Target, a DUF5348 domain-containing protein from Clostridium: MKFYKNDMGRYESEDGKVYFSSGHPVKYYHSELGVWLEGRIEHDGKDYYFFNPNGSHLPLYEGVELQDNRKDTY

Starting design, a 90-residue minibinder: GIHERTFLLSKNIAVKVVRKKGRAEANIYKKKDSPFIQLGVDFIKSQLRNILKGVKITVEMPKDFDKIPVNEPYKPGIFRKFINFLKSLQ

The two are predicted to dock like this:
């Protein structure tokens, strides 16, 4: 699903119905490697980014491909 | 040879893996430096470390990236082939 920045600075799905809050688990599609990377959406006080637990963070951008990665837990 | 193989994992990332006498080394080559490319490099490093314990990893940005000799060219499924190759070296 592709996400685009709205007038309030939040990234939403193209139809505007889906967005992820800071801390929400997501998968990010790394188009060069052709793999989905697990991490979460975070906000640094200025903008949203993809937090990768293995080190590198990636500022979000128009058309970024994200999926919900929240798992059912008890 | 069998002990050495270089994969082109994307247009901008190549990995050479060498297995010799029970030790493994990997050279990661990136064509350019960007957060997007570095995210891919970091993921590759994590996979190498998880699968090949004690692997010695270097990361370079060579002058002539496009002239790197490649055994496994970029094509659909190449990342899975790379992972399967690493597992075969365990």
């Amino acid at each position: 699903m592709k996400f685009y920045k709205n007038d309030m600075g939040r990234y939403e799905s193209e139809d505007g119905k889906v967005y992820f809050s800071s801390g929400h688990p997501v998968k990010y599609y790394h188009s060069e490697l052709g793999v989905w990377l697990e991490g979460r959406i975070e906000h640094d006080g200025k903008d949203y980014y993809f937090f990768n637990p293995n080190g590198s963070h990636l500022p979000l951008y128009e058309g970024v491909e994200l999926q919900d990665n929240r798992k059912d837990t008890y | 040879g069998i002990h050495e193989r270089t994969f082109l994992l994307s247009k901008n990332i190549a990995v050479k893996v060498v297995r010799k006498k029970g030790r493994a080394e990997a050279n990661i080559y990136k064509k350019k430096d960007s957060p997007f490319i570095q995210l891919g490099v970091d993921f590759i490093k994590s996979q190498l470390r998880n699968i090949l314990k004690g692997v010695k990893i270097t990361v370079e940005m060579p002058k002539d990236f496009d002239k790197i000799p490649v055994n496994e060219p970029y094509k659909p499924g190449i990342f899975r082939k790379f992972i399967n190759f690493l597992k075969s070296l365990q």

The site on the target combines strand residues Y28, H30, V35, L37 and F50 with loops carrying E32, L33, N52, S56 and L58. The binder's first helix lies across it, presenting F36, L39, D42, F43 and I44. Binder S10 and N12 hydrogen bond to target E32, while F79, from the binder's second helix, rests against target L33 and V35. All structures and binding effects described here are computed rather than measured.

## Variant 1: F36->G

Within the binder, the F36->G mutation is predicted to decrease affinity for the target. F36, in the first helix, lies against target H30, E32 and L58 and makes a backbone hydrogen bond to H30. Glycine only grazes E32, the binder shifts, and binder L39 loses target Y28, H30 and L37 as other contacts form. Removing the side chain probably costs both packing and helix stability. The starting design remains the incumbent, the best design so far.

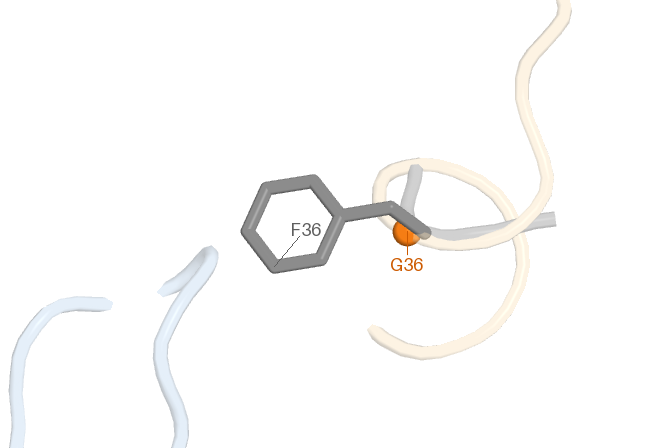
F36->G, with the old binder laid onto the new pose, the old side chain gray and the new one orange; target residues, blue in close-ups, are too distant to appear here. Only one of the repeated predictions is pictured each time, with dashes for its possible hydrogen bonds; some don't hold up in repeat predictions, and the text doesn't count them.

## Variant 2: K11->E/F36->V

Two mutations are made to the binder: K11->E/F36->V. The predicted outcome for binding is an improvement. Loop position 11 only brushes target E32 with either charge. V36 gives up the ring's contacts with target E32 and L58 but keeps the packing and backbone bond to H30, and binder G40 gains its own backbone bond to H30. A smaller side chain may let the helix settle closer, although neither mutation is tested alone. Both are carried forward.

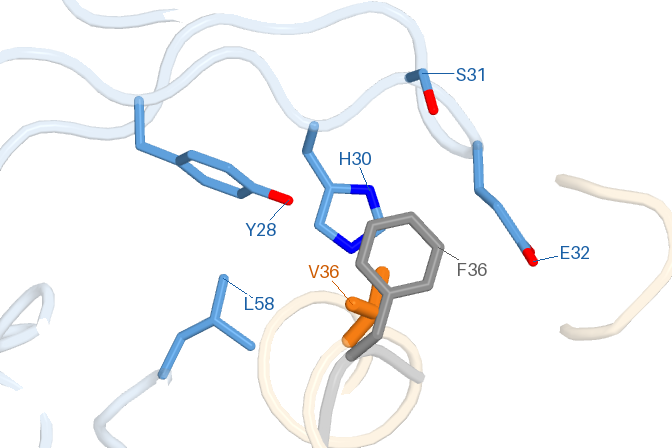
F36->V with target Y28, H30, S31, E32 and L58.

## Variant 3: I13->L/I44->A

Following I13->L/I44->A, predicted affinity falls sharply relative to the incumbent. Binder I13, in the second strand, skims target L33, while I44 in the first helix packs against it. The variant has no reliable placement on the target. Alanine plausibly leaves L33 poorly covered, but the strand mutation may contribute too.

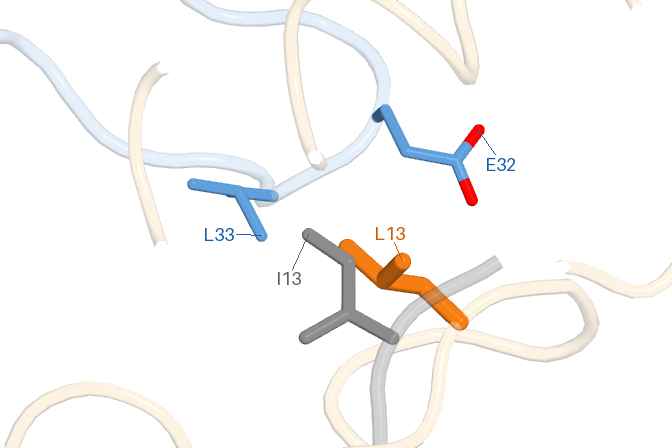
I13->L with target E32 and L33.

## Variant 4: F43->Y

F43->Y is expected to leave the strength of the complex about unchanged. Either ring reaches from the first helix to target V35 and L37, so the added hydroxyl appears to be tolerated without offering anything useful. The incumbent keeps F43.

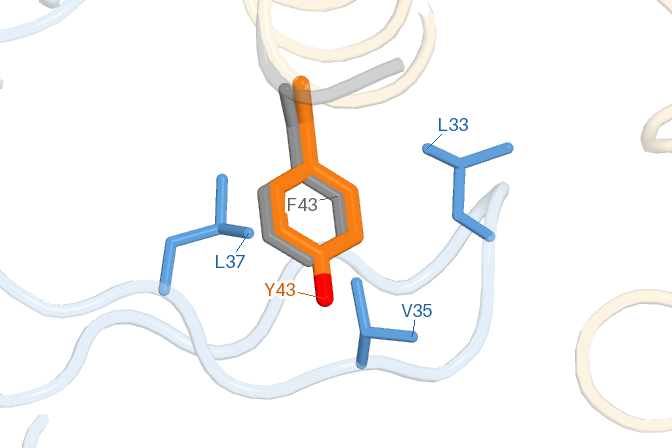
F43->Y with target L33, V35 and L37.

## Variant 5: L39->V

Given L39->V, the variant is expected to fall far short of the incumbent in binding. Binder L39 sits at the centre of the site among target Y28, H30, L37, F50, N52 and L58. With valine, no dependable bound arrangement emerges. Shorter and branched at the beta carbon, valine probably cannot fill this largely hydrophobic pocket, and it is also less suited to a helix.

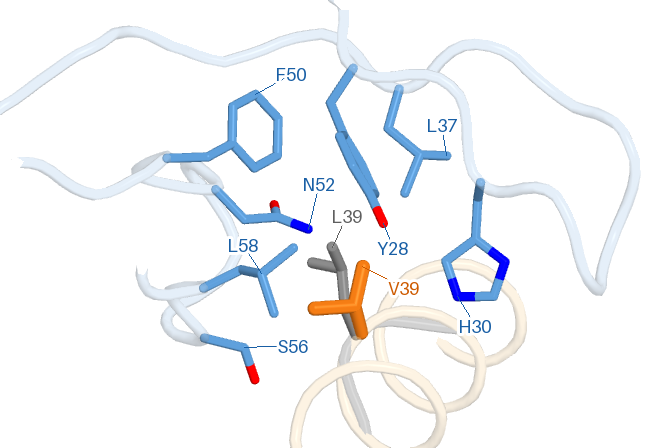
L39->V laid onto the earlier pose, with target Y28, H30, L37, F50, N52, S56 and L58.

## Variant 6: I37->T/D42->Y

Within the binder, the I37->T/D42->Y change is predicted to reduce affinity greatly. Both positions lie in the first helix, where I37 has no consistent target contact and D42 hydrogen bonds to target S56. The new binding geometry is uncertain. A bulky tyrosine may fail to replace that bond, or threonine may destabilize the helix.

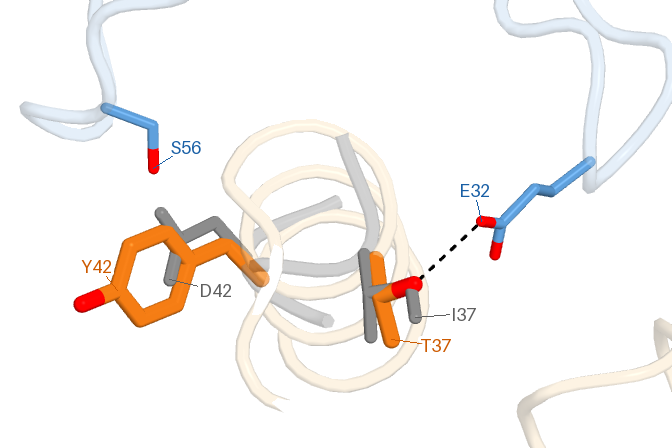
I37->T/D42->Y with target E32 and S56.

## Variant 7: L9->Y

One mutation is made to the binder: L9->Y. The computed outcome for binding is a decline. L9, in the first strand, makes only glancing contact with target E32 and L33. Tyrosine packs against L33, as binder F43 now does, but binder F79 loses its hold on that residue. The large ring may be disturbing a better arrangement, so a new contact need not be a net gain.

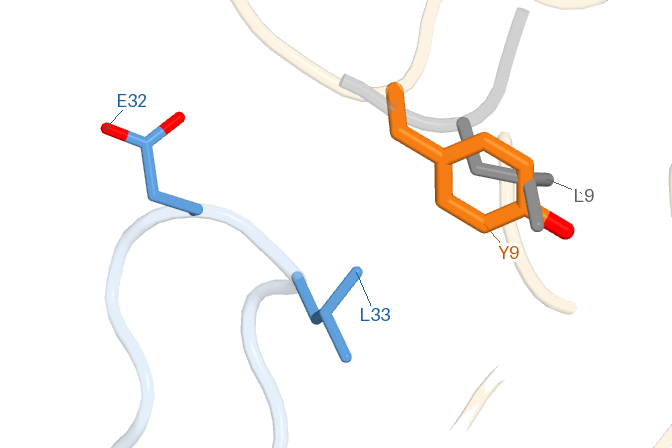
L9->Y with target E32 and L33.

## Variant 8: I44->M/S46->N

After I44->M/S46->N, modelled affinity drops far below that of the incumbent. In the binder's first helix, I44 rests on target L33 and S46 just reaches target N54. The variant cannot be positioned with confidence. Both variants that replace I44 fare badly, hinting that its compact, branched shape matters, but each carries a second mutation.

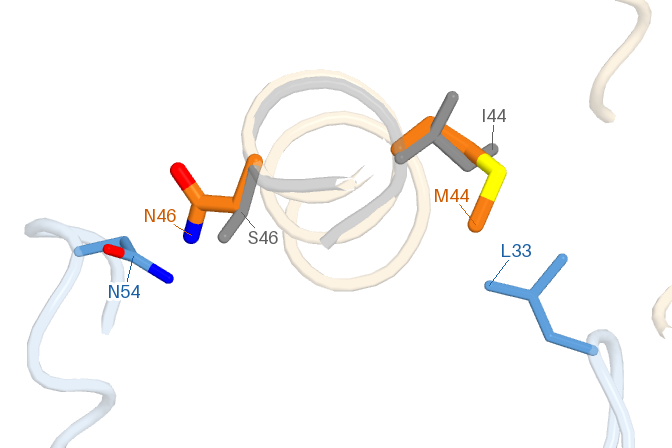
I44->M/S46->N laid onto the earlier pose, with target L33 and N54.

## Variant 9: G40->Y

G40->Y is expected to weaken the complex severely. At G40 the binder's helix comes close enough to target H30 for a backbone hydrogen bond. With tyrosine there is no convincing model of the complex, probably because so close an approach leaves no room for a ring.

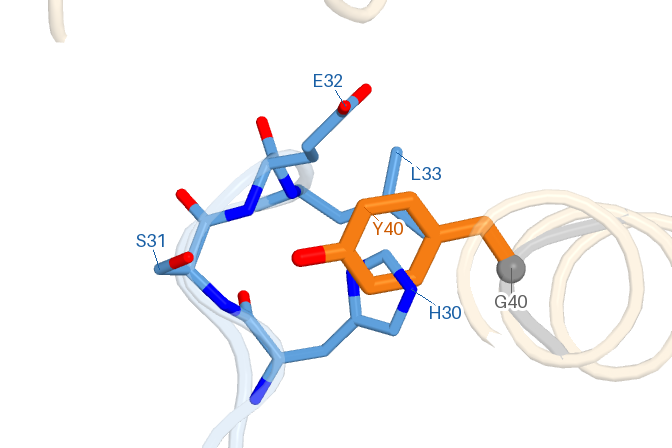
G40->Y laid onto the earlier pose, with target H30, S31, E32 and L33.

## Variant 10: K53->P

Given K53->P, the variant is expected to surpass the incumbent in binding the target. Position 53 lies in a binder loop, and neither residue steadily engages the target, so its contacts do not explain the gain. Proline restricts the backbone and may stiffen the loop in a useful shape. The mutation joins E11 and V36 in the new incumbent.

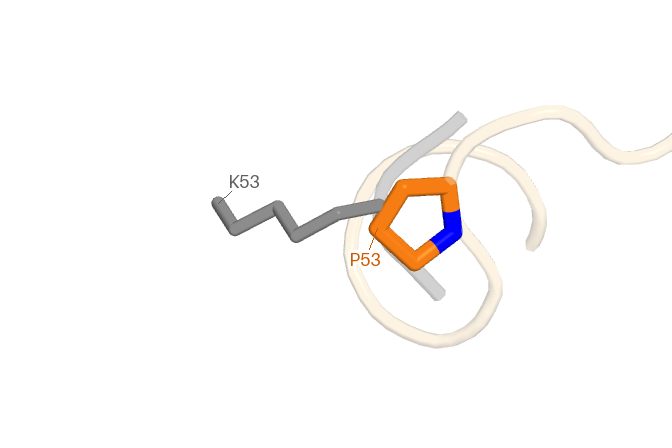
K53->P, with no target residue near enough to be drawn.

## Variant 11: L9->Y/D42->L

Within the binder, the L9->Y/D42->L change is predicted to cause a large loss of affinity. In the incumbent, L9 grazes target E32 and L33, while D42 lies against target G55 and hydrogen bonds to both the backbone and side chain of S56. The variant finds no trustworthy pose. Y9 alone produces a smaller decline in variant 7, suggesting an added cost from leucine, whose side chain cannot make those bonds.

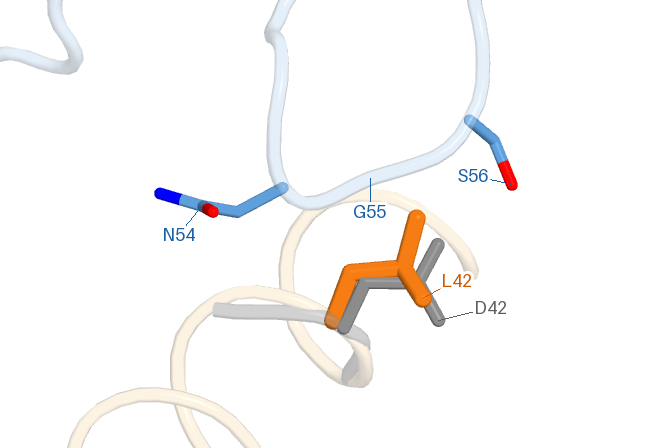
D42->L laid onto the earlier pose, with target N54, G55 and S56.

## Variant 12: L9->I/D42->T

The binder receives two mutations: L9->I/D42->T. The predicted outcome for binding is a steep decline, and the new contacts cannot be assigned. Isoleucine is a modest change beside target L33. Threonine can hydrogen bond, but it lacks aspartate's reach and charge and may be unable to hold target S56 in the same way.

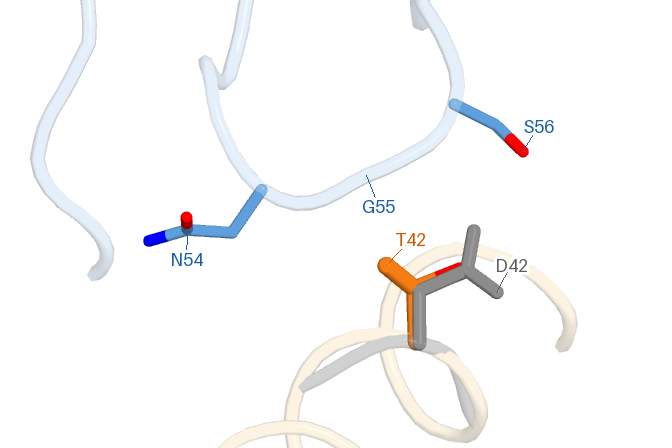
D42->T laid onto the earlier pose, with target N54, G55 and S56.

## Variant 13: P35->I/D42->E

With the incumbent as reference, computed affinity following P35->I/D42->E decreases greatly. Binder P35, early in the first helix, lightly touches target L58 and P59, and the variant has no well-defined docking position. Glutamate keeps the charge of D42, but its extra methylene may carry the carboxylate past target S56. Losing the proline could also matter.

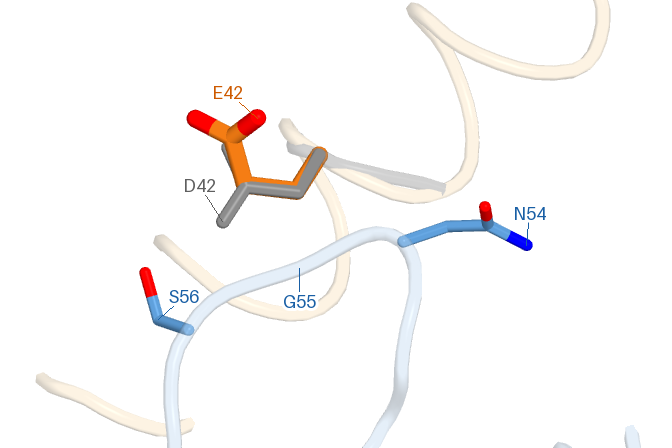
D42->E laid onto the earlier pose, with target N54, G55 and S56.

## Variant 14: N12->H

N12->H is expected to leave the complex about as stable as before. At this binder loop position, histidine packs against target E32 and hydrogen bonds to it, as asparagine does. Either donor seems to satisfy the carboxylate. The incumbent retains N12.

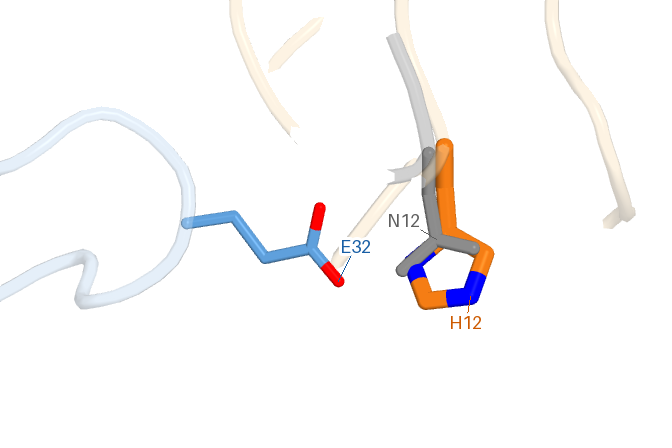
N12->H with target E32.

## Variant 15: L39->I/D42->A

Given L39->I/D42->A, the variant is expected to bind far less well than the incumbent. Its placement is unresolved, and either mutation could be responsible. Isoleucine branches earlier than leucine and may fit poorly among target Y28, H30, L37 and L58, while alanine has no polar side chain to offer target S56.

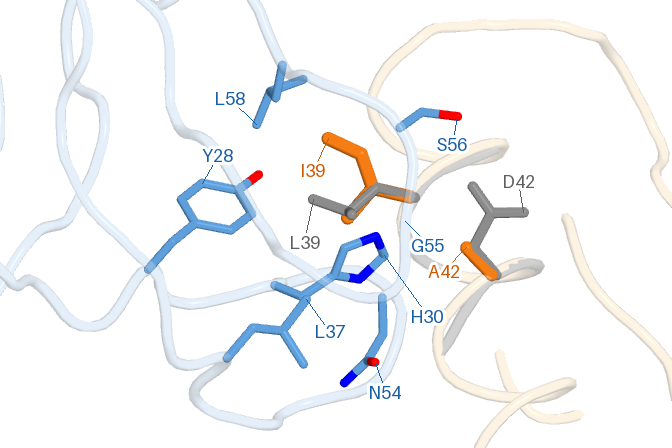
L39->I/D42->A laid onto the earlier pose, with target Y28, H30, L37, N54, G55, S56 and L58.

## Variant 16: P35->A/D42->E

Within the binder, the P35->A/D42->E change is predicted to lower affinity sharply. A35 loses proline's slight contact with target L58 and P59, and E42 holds neither target G55 nor S56. The binder shifts, picking up some packing elsewhere, but its V36 lets go of target H30 and its N12 no longer packs against target E32. Together with variant 13, this suggests that charge alone is insufficient at position 42, though both variants also remove P35.

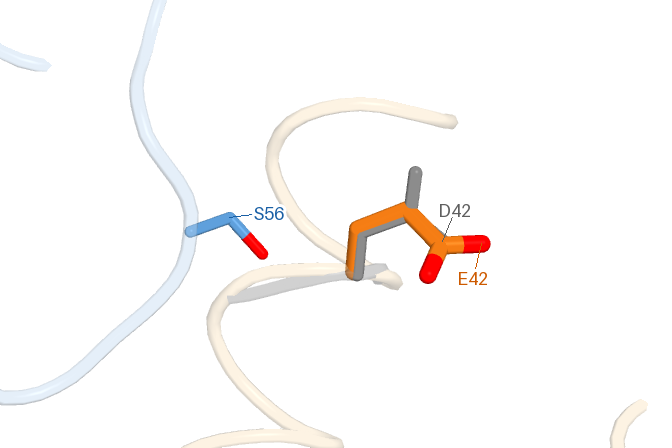
D42->E with target S56, the old binder laid onto the new pose.

## Variant 17: S10->N/V36->F

A paired change is made to the binder: S10->N/V36->F. The modelled outcome for binding is a large decline. In the incumbent, S10 on the first strand hydrogen bonds to target E32 and V36 sits against target H30; the variant yields no credible bound structure. Since the starting design accommodates F36, the longer asparagine is a reasonable suspect, although restoring the ring may add to the loss.

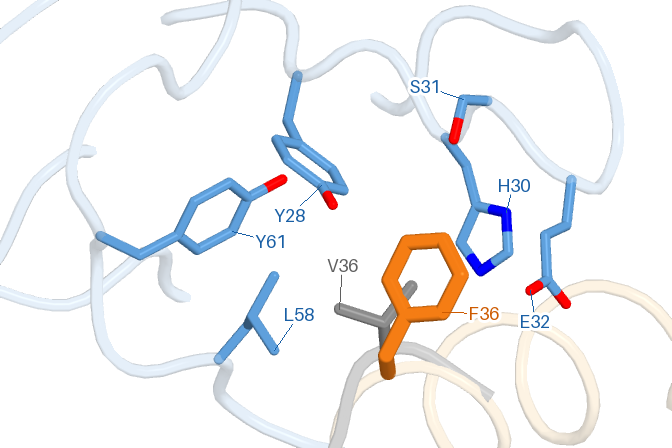
V36->F with target Y28, H30, S31, E32, L58 and Y61.

## Variant 18: L9->I/V36->K

Following L9->I/V36->K, predicted affinity rises above that of the incumbent. Binder I9 packs against target L33, which leucine only grazes. K36 preserves the packing and backbone bond to target H30 and adds a hydrogen bond to target S31, as suits a long aliphatic chain with a polar tip. Binder P35 and L39 gain packing against target P59 and G55, respectively, and binder F43 trades target V35 for L33. The two mutations cannot be credited separately, and both are kept.

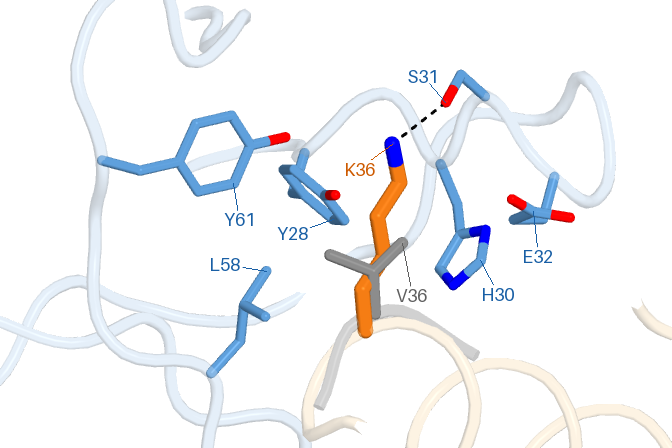
V36->K with target Y28, H30, S31, E32, L58 and Y61.

## The resulting design

The best design overall is variant 18, which carries L9->I/K11->E/F36->K/K53->P relative to the start. It is predicted to bind far better than the starting design, with a confidently modelled interface.

Final sequence: GIHERTFLISENIAVKVVRKKGRAEANIYKKKDSPKIQLGVDFIKSQLRNILPGVKITVEMPKDFDKIPVNEPYKPGIFRKFINFLKSLQ

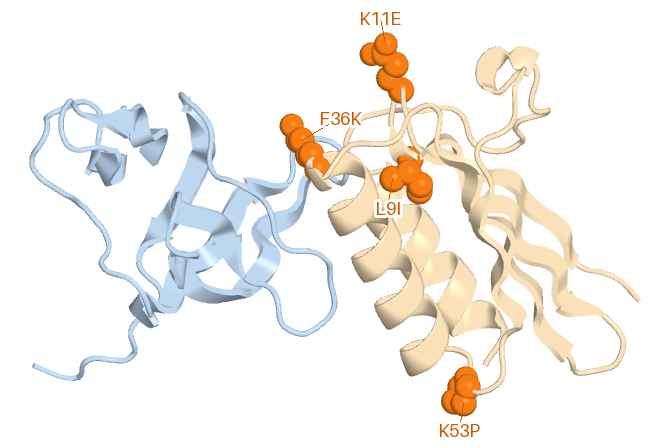
The final complex, with the target pale blue, the binder pale orange and the side chains that differ from the start as orange spheres.

The predictions favor a binder helix seated closely against target H30, with leucine at 39 filling the central pocket and glycine at 40 allowing the backbone to approach. At binder position 36 they favor a residue that preserves the H30 contacts, such as valine or lysine, the latter also reaching target S31. Aspartate at 42 appears well matched to target G55 and S56: every variant replacing it fares far worse, although each has a second mutation.

Around the helix, the favored design covers target L33, V35 and L37 with hydrophobic binder residues I9, F43, I44 and F79, and offers target E32 hydrogen bond donors from binder positions 10 and 12. Tyrosine at 43 and histidine at 12 are tolerated, and proline at 53 helps without steady target contact. The predictions argue against glycine at binder position 36, valine at 39 and tyrosine at 9 or 40, and, less directly, against replacing binder S10, D42 or I44.